Antibody mutations against a LuxR family protein from Rubrivivax gelatinosus

A proline, followed directly by an arginine, marks the site on this target, a regulatory LuxR family protein from Rubrivivax gelatinosus. It sits where a helix gives way to a C-terminal tail rich in glycine and alanine, beside a largely nonpolar helical surface.

Target sequence: MRAVAPRLETLSAREREVMAFVVAGHTSKEIARRLGISPLTVRKHRENLMRKLEVATTARLVALVGPRAGACG

The starting binder is an antibody Fv: VH: QVQLQESGPGLVKPSETLSLTCTVSGFSVSSYDWSWIRQPPGKGLEWIGYIDSSGSTDFHSPLKSRVTISVDTSKNQFSLKLSSVTAADTAVYYCAKQKRNKNSLFILRLGFDYWGQGTLVTVSS VL: DIQMTQSPSSLSASVGDRVTITCRASENIGGFLAWYQQKQGKAPKLLLYAADSLEDGVPSRFSGSGSGTDYTLTISSLQPEDFATYFCQHHLIPPPTFGQGTKLEIK

Structure prediction before any mutation:
């Protein structure tokens, strides 16, 4: 049985912010402007959070932690 | 059945501490995340803060310096303290349960599925 | 904070009417949106979450739609028990914030 819960305790605060905006559909440039950091830094956070959550794609990330994640009961 | 019930004084003097307790039945208080939300008379809803199943808290930033939320697992209760109150803190106060999907670590993301009936707290000299 | 703006502030409608209430977020919330009904003197009741997912026990005449910043609550055939104030709320990131409410009065 795989753990489907996001491992939020392994994510940094900045990684959690980036994750929320990514699953909402923001681009790295939009996230960078919102957070006041470079797009390269956003991409690093994105790579790190996806590695920590063991997802290879944004579509998989949305399935794991998006608004409908686990909604099928 | 699930029930949340707020209790505490309905009148608090300015500069004092507002203290409320939510008694939970139907769920273990240690298994979910819980929030306090308030509604000034005739106005909209404002989230105050939460406490999660691990005991971690977070608060709406304007209130953060004045708010404490805590849990008493032996009584199946969680509580709000709001210090240094003014007339602007007059509101109906609700306790609420965070709706949870299976992936509870992202739980603030689904809204609030159970609410107490609310208790009016008036701040008046 | 993400601001939620509802329109209209109030409306009157007749039993059987189709009613639409809109909610706009100050930034893209990606479908992380809930709707609540609040009757006078009562706590809010969750109607929908995740923009379009109906909470258990809520009548199917309630539906939600929208994406990005713009969301809609629809009541397909208004019933007498539906007069209330309706709130939207984003649930993307803390703090969750609420719209200012839409008061629905039944003629």
């Amino acid at each position: 049985m795989r753990a489907v819960a996001p491992r939020l305790e392994t994510l940094s605060a900045r990684e959690r912010e980036v994750m929320a905006f990514v699953v909402a559909g923001h681009t790295s440039k939009e996230i960078a402007r919102r957070l006041g950091i470079s797009p390269l830094t956003v991409r690093k956070h994105r790579e790190n959070l996806m590695r920590k959550l063991e997802v290879a794609t944004t579509a998989r990330l949305v399935a794991l932690v998006g608004p409908r994640a686990g909604a099928c009961g | 059945q699930v029930q949340l019930q707020e209790s505490g004084p309905g009148l608090v003097k300015p500069s004092e501490t507002l203290s409320l307790t939510c008694t939970v039945s139907g769920f273990s208080v240690s298994s979910y995340d819980w929030s306090w939300i308030r509604q000034p008379p005739g106005k909209g809803l404002e989230w105050i803060g939460y406490i999660d199943s691990s005991g971690s808290t977070d608060f709406h930033s304007p209130l953060k310096s004045r708010v404490t939320i805590s849990v008493d697992t032996s009584k199946n209760q969680f509580s709000l303290k709001l210090s240094s109150v003014t007339a602007a803190d007059t509101a109906v106060y609700y306790c609420a349960k965070q709706k949870r999907n299976k992936n509870s670590l992202f739980i603030l993301r689904l809204g609030f599925d159970y609410w107490g009936q609310g208790t009016l707290v008036t701040v008046s000299s | 904070d993400i601001q939620m703006t509802q329109s209209p502030s109030s409306l009157s409608a007749s039993v059987g009417d189709r009613v639409t209430i809109t909610c706009r977020a100050s930034e893209n919330i990606g479908g992380f949106l809930a709707w609540y009904q609040q009757k006078q003197g009562k706590a809010p009741k969750l109607l929908l979450y995740a923009a379009d997912s109906l909470e258990d026990g809520v009548p199917s005449r309630f539906s939600g739609s929208g994406s990005g910043t713009d969301y809609t609550l629809t009541i397909s055939s208004l019933q007498p028990e539906d007069f209330a104030t309706y709130f939207c709320q984003h649930h993307l990131i803390p703090p969750p914030t609420f719209g200012q409410g839409t008061k629905l009065e039944i003629k």

All structures and binding effects described here are computed predictions, and none has been measured. Residues are numbered sequentially along each chain, without an antibody numbering scheme.

At the start, the light-chain loops supply most of the interface, while the heavy-chain CDR3 reaches target Val65 and Ala69. Each candidate is made from, and compared with, the best design so far, called the working design.

The first candidate puts phenylalanine in place of light-chain Ile29, in CDR1, and valine in place of light-chain Leu92, in CDR3. The isoleucine only grazes target Ala24, while the leucine rests on target Ala20 and Ala24. Predicted affinity falls, and neither mutation is kept. No reliable pose emerges. Crowding by the ring and poorer reach by the valine are both plausible, but their effects cannot be separated.

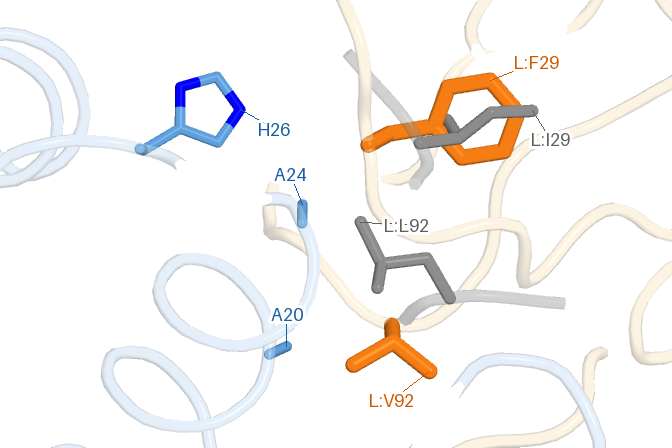
Phenylalanine in place of light-chain Ile29 and valine in place of light-chain Leu92, with old side chains gray, new ones orange, and target Ala20, Ala24 and His26 blue. These views use one predicted model apiece and draw its polar contacts as dashes; only those that persist from model to model count as bonds in the text.

Next comes isoleucine in place of light-chain Phe32, whose ring extends from CDR1 to lie against target Val23, Gly66 and Pro67. Predicted affinity is lower, so phenylalanine stays. The new contacts are uncertain, but a branched side chain probably fits glycine and proline less well than a flat ring does.

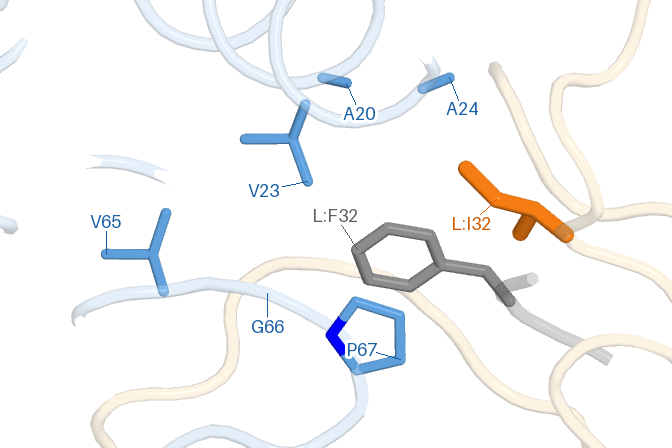
Isoleucine in place of light-chain Phe32, near target Val23, Gly66 and Pro67.

Isoleucine in place of heavy-chain Leu105, in CDR3, is paired with asparagine in place of light-chain Gly30, in CDR1. The leucine brushes target Ala5 and Leu8, and the glycine brushes target Ala24 and Pro67. Predicted affinity falls and the pair is dropped. With no dependable pose, these marginal contacts do not explain the loss.

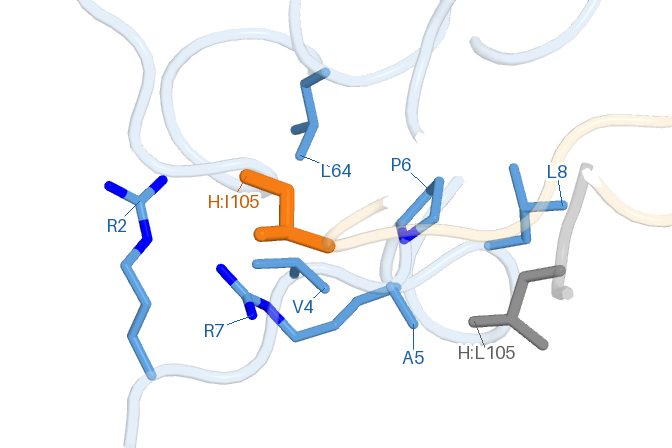
Isoleucine in place of heavy-chain Leu105, overlaid on the earlier pose near target Ala5 and Leu8.

Another candidate has only tyrosine in place of light-chain Gly30, at the fringe of target Ala24 and Pro67. Predicted affinity is lower, and glycine remains. The pose is unresolved. Both candidates that add a side chain here fare worse, suggesting that the loop needs glycine's small size or backbone freedom.

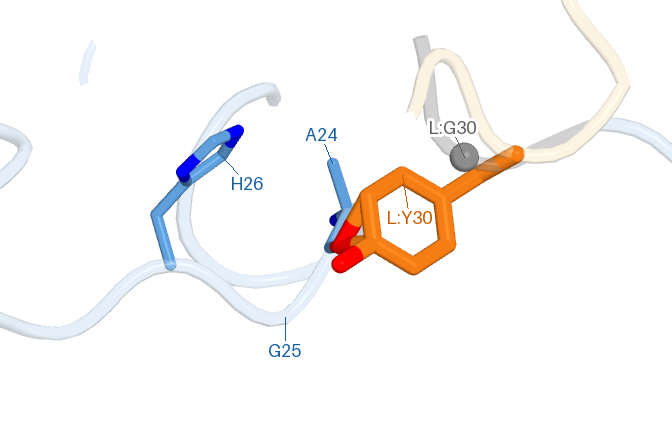
Tyrosine in place of light-chain Gly30, beside target Ala24, Gly25 and His26.

Leucine in place of heavy-chain Lys99 changes a CDR3 residue with no consistent target contact. Predicted affinity rises, and this becomes the working design. The leucine makes no lasting contact either, but heavy-chain Leu105 now settles against target Val65. The benefit may be indirect, through the way the loop sits.

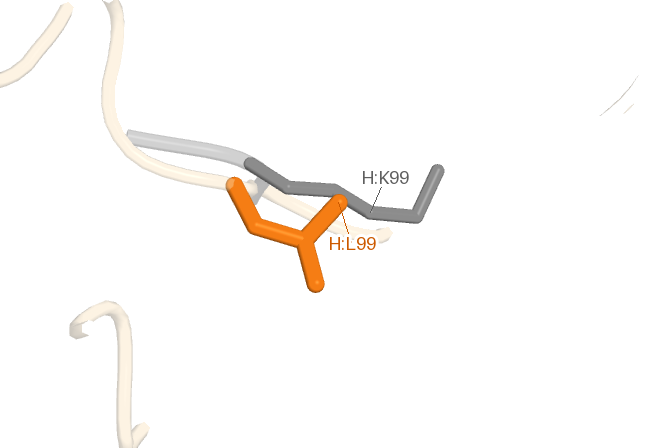
Leucine in place of heavy-chain Lys99, with the earlier binder overlaid on the new pose and no target residue close enough to draw.

The following candidate places valine in place of heavy-chain Leu105, which at this stage lies against target Val4, Leu64 and Val65. Predicted affinity is about the same, and leucine is retained. Valine keeps only the contact with target Val65, so leucine's extra reach seems to contribute little.

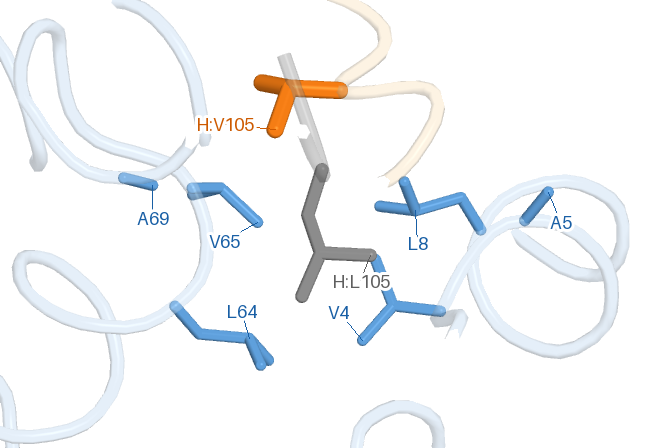
Valine in place of heavy-chain Leu105, near target Val4, Leu64 and Val65.

Glycine in place of heavy-chain Phe106 removes a CDR3 ring that meets target Val65 in the starting design but has no stable partner in the working design. Predicted affinity falls sharply, and the mutation is discarded. No trustworthy pose results, and direct contacts do not account for the loss. The ring may help organize the loop, which glycine would also make more flexible.

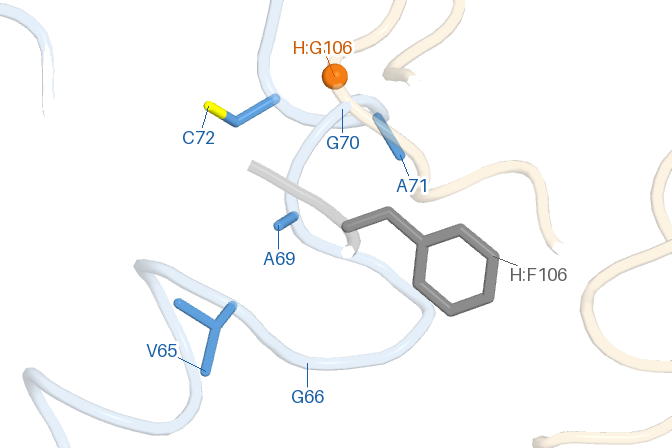
Glycine in place of heavy-chain Phe106, overlaid on the earlier pose near target Val65, Gly66 and Ala69.

In CDR1, lysine is tried in place of light-chain Asn28. The asparagine hydrogen-bonds to the backbone of target Ala24, and its own backbone bonds to target His26. Predicted affinity is higher, and lysine joins the working design. It keeps the bond to target His26, lies along that residue, bonds to the backbone of target Gly25 and forms a salt bridge with target Glu30. Its length and charge probably explain the gain, which comes even though heavy-chain Leu105 leaves target Val65.

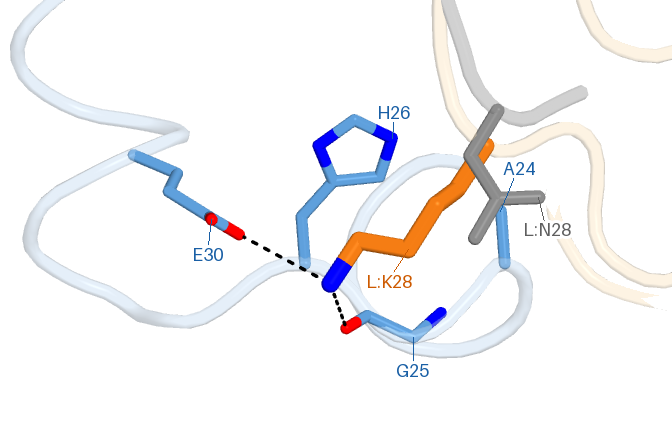
Lysine in place of light-chain Asn28, with target Ala24, Gly25, His26 and Glu30.

Aspartate in place of heavy-chain Leu110 puts a charge at a CDR3 position that skims target Pro67. Predicted affinity hardly moves, so leucine stays. The pose shifts, yet aspartate also just skims the proline, and so slight a contact may leave the position tolerant at this stage.

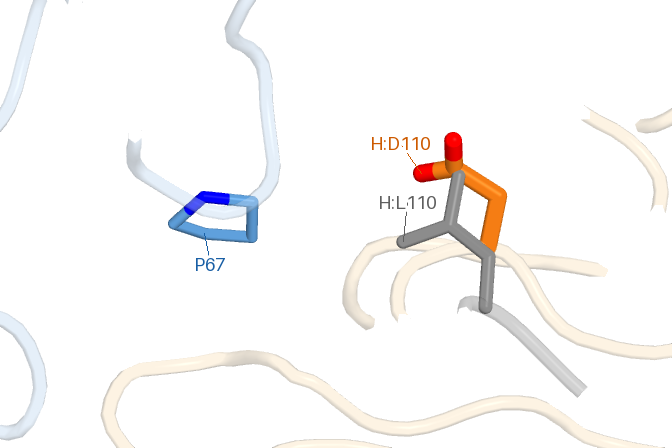
Aspartate in place of heavy-chain Leu110, beside target Pro67.

Glutamate in place of light-chain Lys28 reverses the charge of the residue engaging target Gly25, His26 and Glu30. Predicted affinity is far lower, and lysine is kept. The candidate cannot be placed with confidence, but trading a salt bridge for repulsion from target Glu30 would fit the order seen here: lysine, then asparagine, then glutamate.

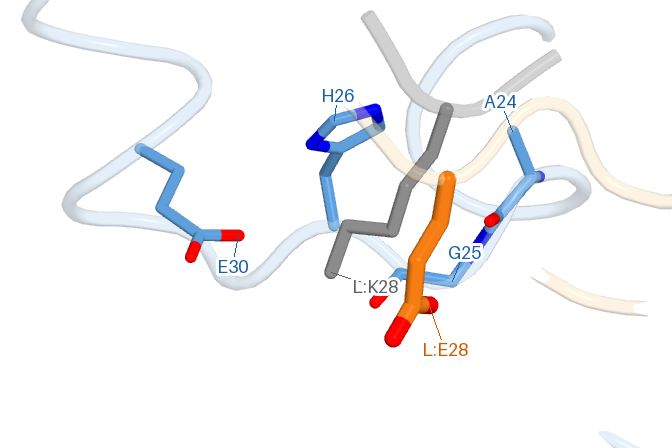
Glutamate in place of light-chain Lys28, near target Gly25, His26 and Glu30.

The next mutation is alanine in place of light-chain Phe32, which still covers target Val23, Gly66 and Pro67. Predicted affinity falls, leaving the working design as it is. Alanine manages only a glancing contact with the proline. Together with the isoleucine result, this suggests that the patch needs a broad aromatic face.

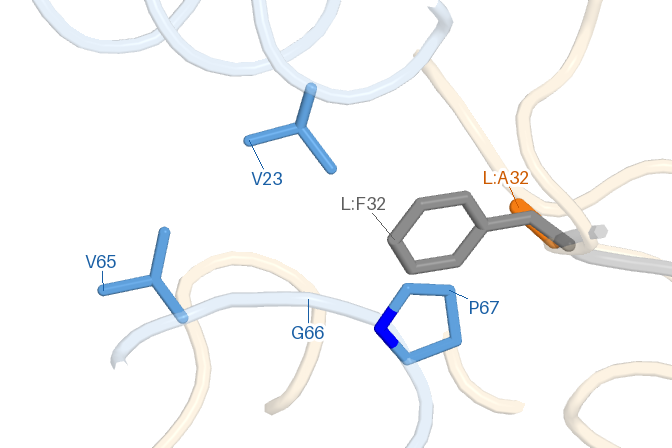
Alanine in place of light-chain Phe32, with target Val23, Gly66 and Pro67.

Tryptophan in place of heavy-chain Ser104 enlarges a CDR3 residue in faint contact with target Leu64, Val65 and Ala69. Predicted affinity is essentially unchanged, and serine remains. Tryptophan hydrogen-bonds to the backbone of target Gly66 and leans on target Pro67. The cost of accommodating its bulk may offset those contacts.

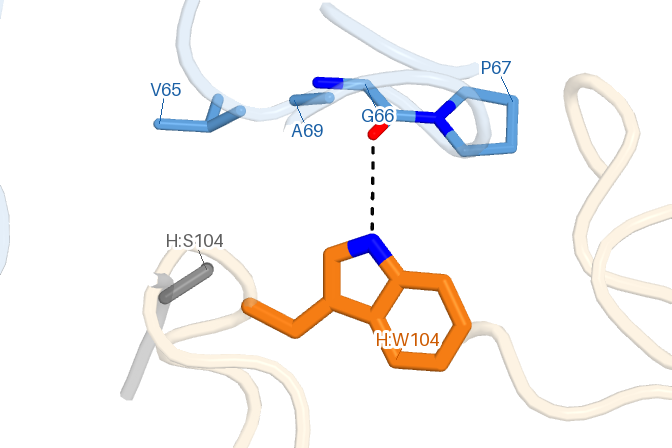
Tryptophan in place of heavy-chain Ser104, near target Gly66 and Pro67, with the earlier binder overlaid on the new pose.

One candidate combines alanine in place of heavy-chain Phe106 with tyrosine in place of light-chain Phe32. The heavy-chain ring now rests on target Arg16 and Met19, and the light-chain ring on target Val23, Gly66 and Pro67. Predicted affinity is lower, and both mutations are dropped. Alanine loses its hold on the target, whereas tyrosine preserves the ring contacts and adds a hydrogen bond to the backbone of target Val65. The earlier glycine result makes alanine the likelier cause, though tyrosine is not tested alone.

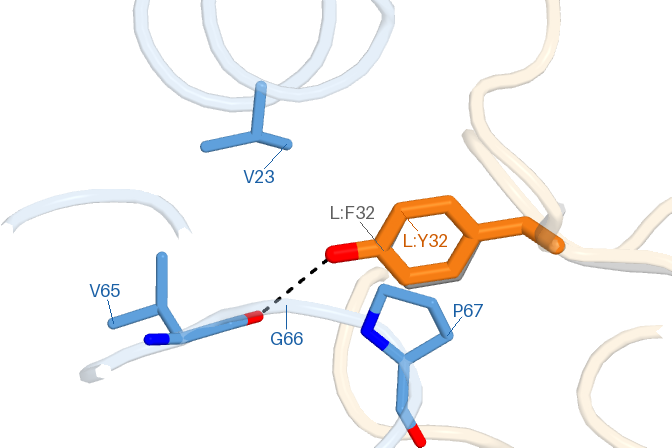
Tyrosine in place of light-chain Phe32, with target Val23, Val65, Gly66 and Pro67.

Phenylalanine in place of heavy-chain Arg109, in CDR3, comes with aspartate in place of light-chain Gly31, in CDR1. The arginine has no regular target contact, and the glycine just reaches target Pro67. Predicted affinity rises, and both are carried forward. Aspartate forms a salt bridge with target Arg68, while phenylalanine finds no steady partner. The pose also shifts, bringing the heavy-chain CDR3 against the target's tail: heavy-chain Lys97 bonds to the backbone of target Gly73, heavy-chain Leu99 meets target Ala71, and heavy-chain Arg100 pairs backbone to backbone with target Cys72. The salt bridge and tail contacts may both help, but neither mutation can be credited alone.

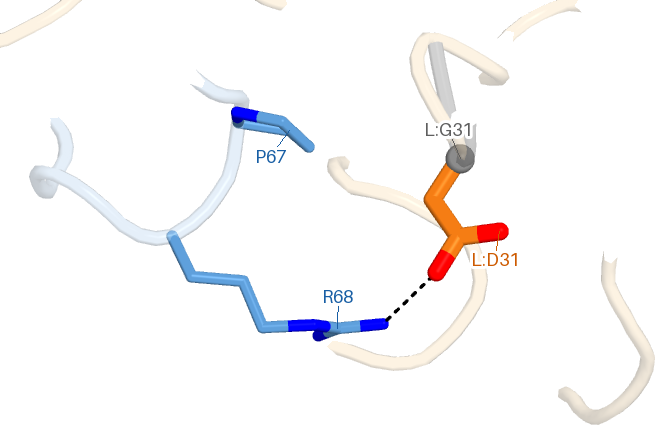
Aspartate in place of light-chain Gly31, beside target Pro67 and Arg68.

Leucine in place of heavy-chain Tyr32, in CDR1, is tried with arginine in place of heavy-chain Lys102, in CDR3. The tyrosine rests on target Gly73, and the lysine lies against target Gly70, their backbones hydrogen-bonded. Predicted affinity stays about level, and the pair is not adopted. Arginine reproduces lysine's contacts, while leucine scarcely reaches target Gly73. The mutations could both be neutral or could cancel out.

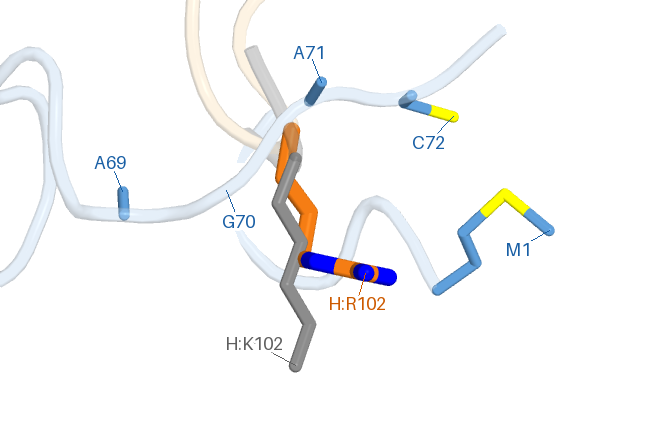
Arginine in place of heavy-chain Lys102, near target Ala69, Gly70 and Ala71.

Tryptophan in place of heavy-chain Leu108 alters a CDR3 residue seated on target Ala20 and Val65. Predicted affinity falls, so leucine stays. The ring sits on target Met19 and Ala20 instead. Packing is also lost between heavy-chain Lys102 and target Gly70, and between heavy-chain Asn103 and target Leu64, suggesting that the added bulk displaces the loop.

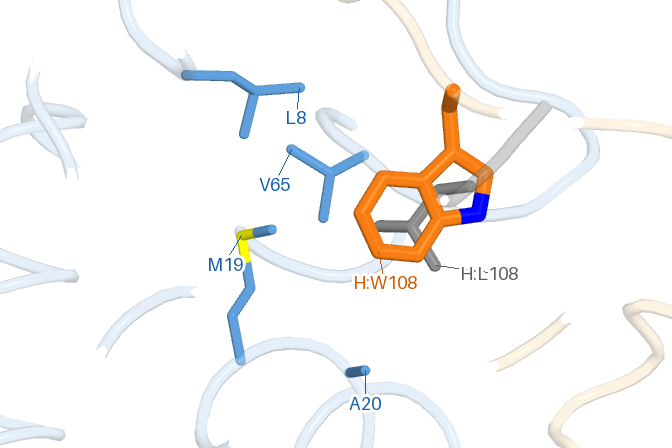
Tryptophan in place of heavy-chain Leu108, among target Leu8, Met19, Ala20 and Val65.

Arginine in place of heavy-chain Lys102 is then made alone, at the residue that lies against and bonds to target Gly70. Predicted affinity is higher, and arginine enters the working design. Its contacts match lysine's and do not explain the gain. The result does imply that leucine in place of heavy-chain Tyr32 offsets this benefit in the paired candidate, perhaps by uncovering target Gly73.

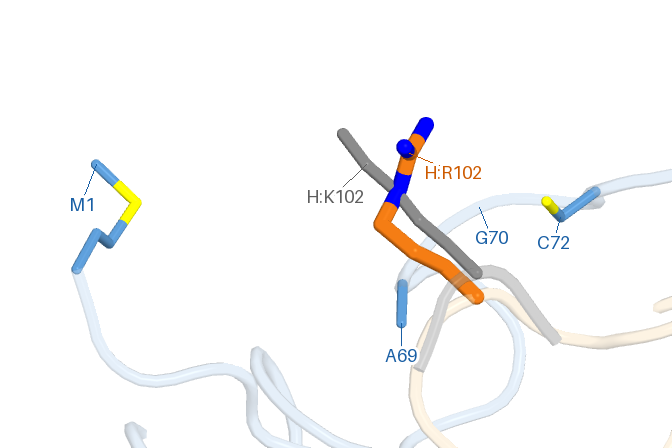
Arginine in place of heavy-chain Lys102, with target Met1, Ala69, Gly70 and Cys72.

In CDR3, asparagine in place of light-chain His91 accompanies valine in place of light-chain Ile93. The histidine has no persistent target contact, and the isoleucine presses on target Phe21. Predicted affinity is little changed, and neither is kept. Valine still meets target Phe21, so a smaller branched side chain appears sufficient.

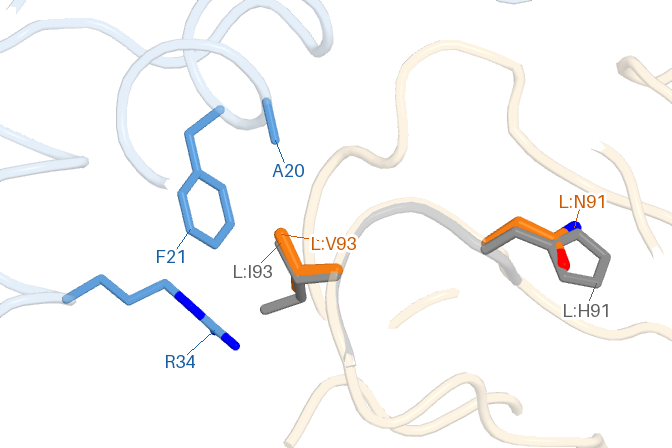
Asparagine in place of light-chain His91 and valine in place of light-chain Ile93, near target Ala20, Phe21 and Arg34.

The best design overall carries heavy-chain Leu99, Arg102 and Phe109 with light-chain Lys28 and Asp31. Its predicted affinity is far higher than the starting design's, and its interface is modelled with confidence.

Final sequence: VH: QVQLQESGPGLVKPSETLSLTCTVSGFSVSSYDWSWIRQPPGKGLEWIGYIDSSGSTDFHSPLKSRVTISVDTSKNQFSLKLSSVTAADTAVYYCAKQLRNRNSLFILFLGFDYWGQGTLVTVSS VL: DIQMTQSPSSLSASVGDRVTITCRASEKIGDFLAWYQQKQGKAPKLLLYAADSLEDGVPSRFSGSGSGTDYTLTISSLQPEDFATYFCQHHLIPPPTFGQGTKLEIK

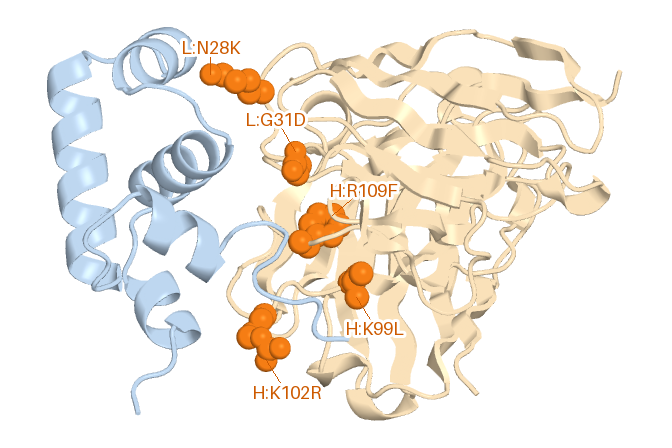
The whole final complex, with the target pale blue, the binder pale orange and side chains that differ from the start as orange spheres.

The predictions favor a nonpolar center flanked by matched charges. An aromatic ring at light-chain position 32 covers target Val23, Gly66 and Pro67. Medium-sized aliphatic side chains suit the helical surface, with light-chain Leu92 and Ile93 over target Ala20, Phe21 and Ala24, and heavy-chain Leu108 on target Ala20 and Val65. A long, positive side chain at light-chain position 28 complements target Glu30. Acidic residues meet the target's arginines: light-chain Glu27 pairs with target Arg34, and light-chain Asp31 and Asp52 with target Arg68.

They also favor a heavy-chain CDR3 that follows the target's tail from Gly70 to Gly73, largely through hydrogen bonds to its backbone, with heavy-chain Tyr32 against the end. Leucine is preferred at heavy-chain position 99 and arginine at 102, although neither gain comes with a new contact of its own. Heavy-chain Phe106 is worth keeping even when it appears to touch nothing.

The changes to avoid, by these predictions, are a negative charge at light-chain position 28, a bulky replacement for light-chain Gly30, loss of the ring at light-chain Phe32 or heavy-chain Phe106, and a side chain as large as tryptophan at heavy-chain position 108.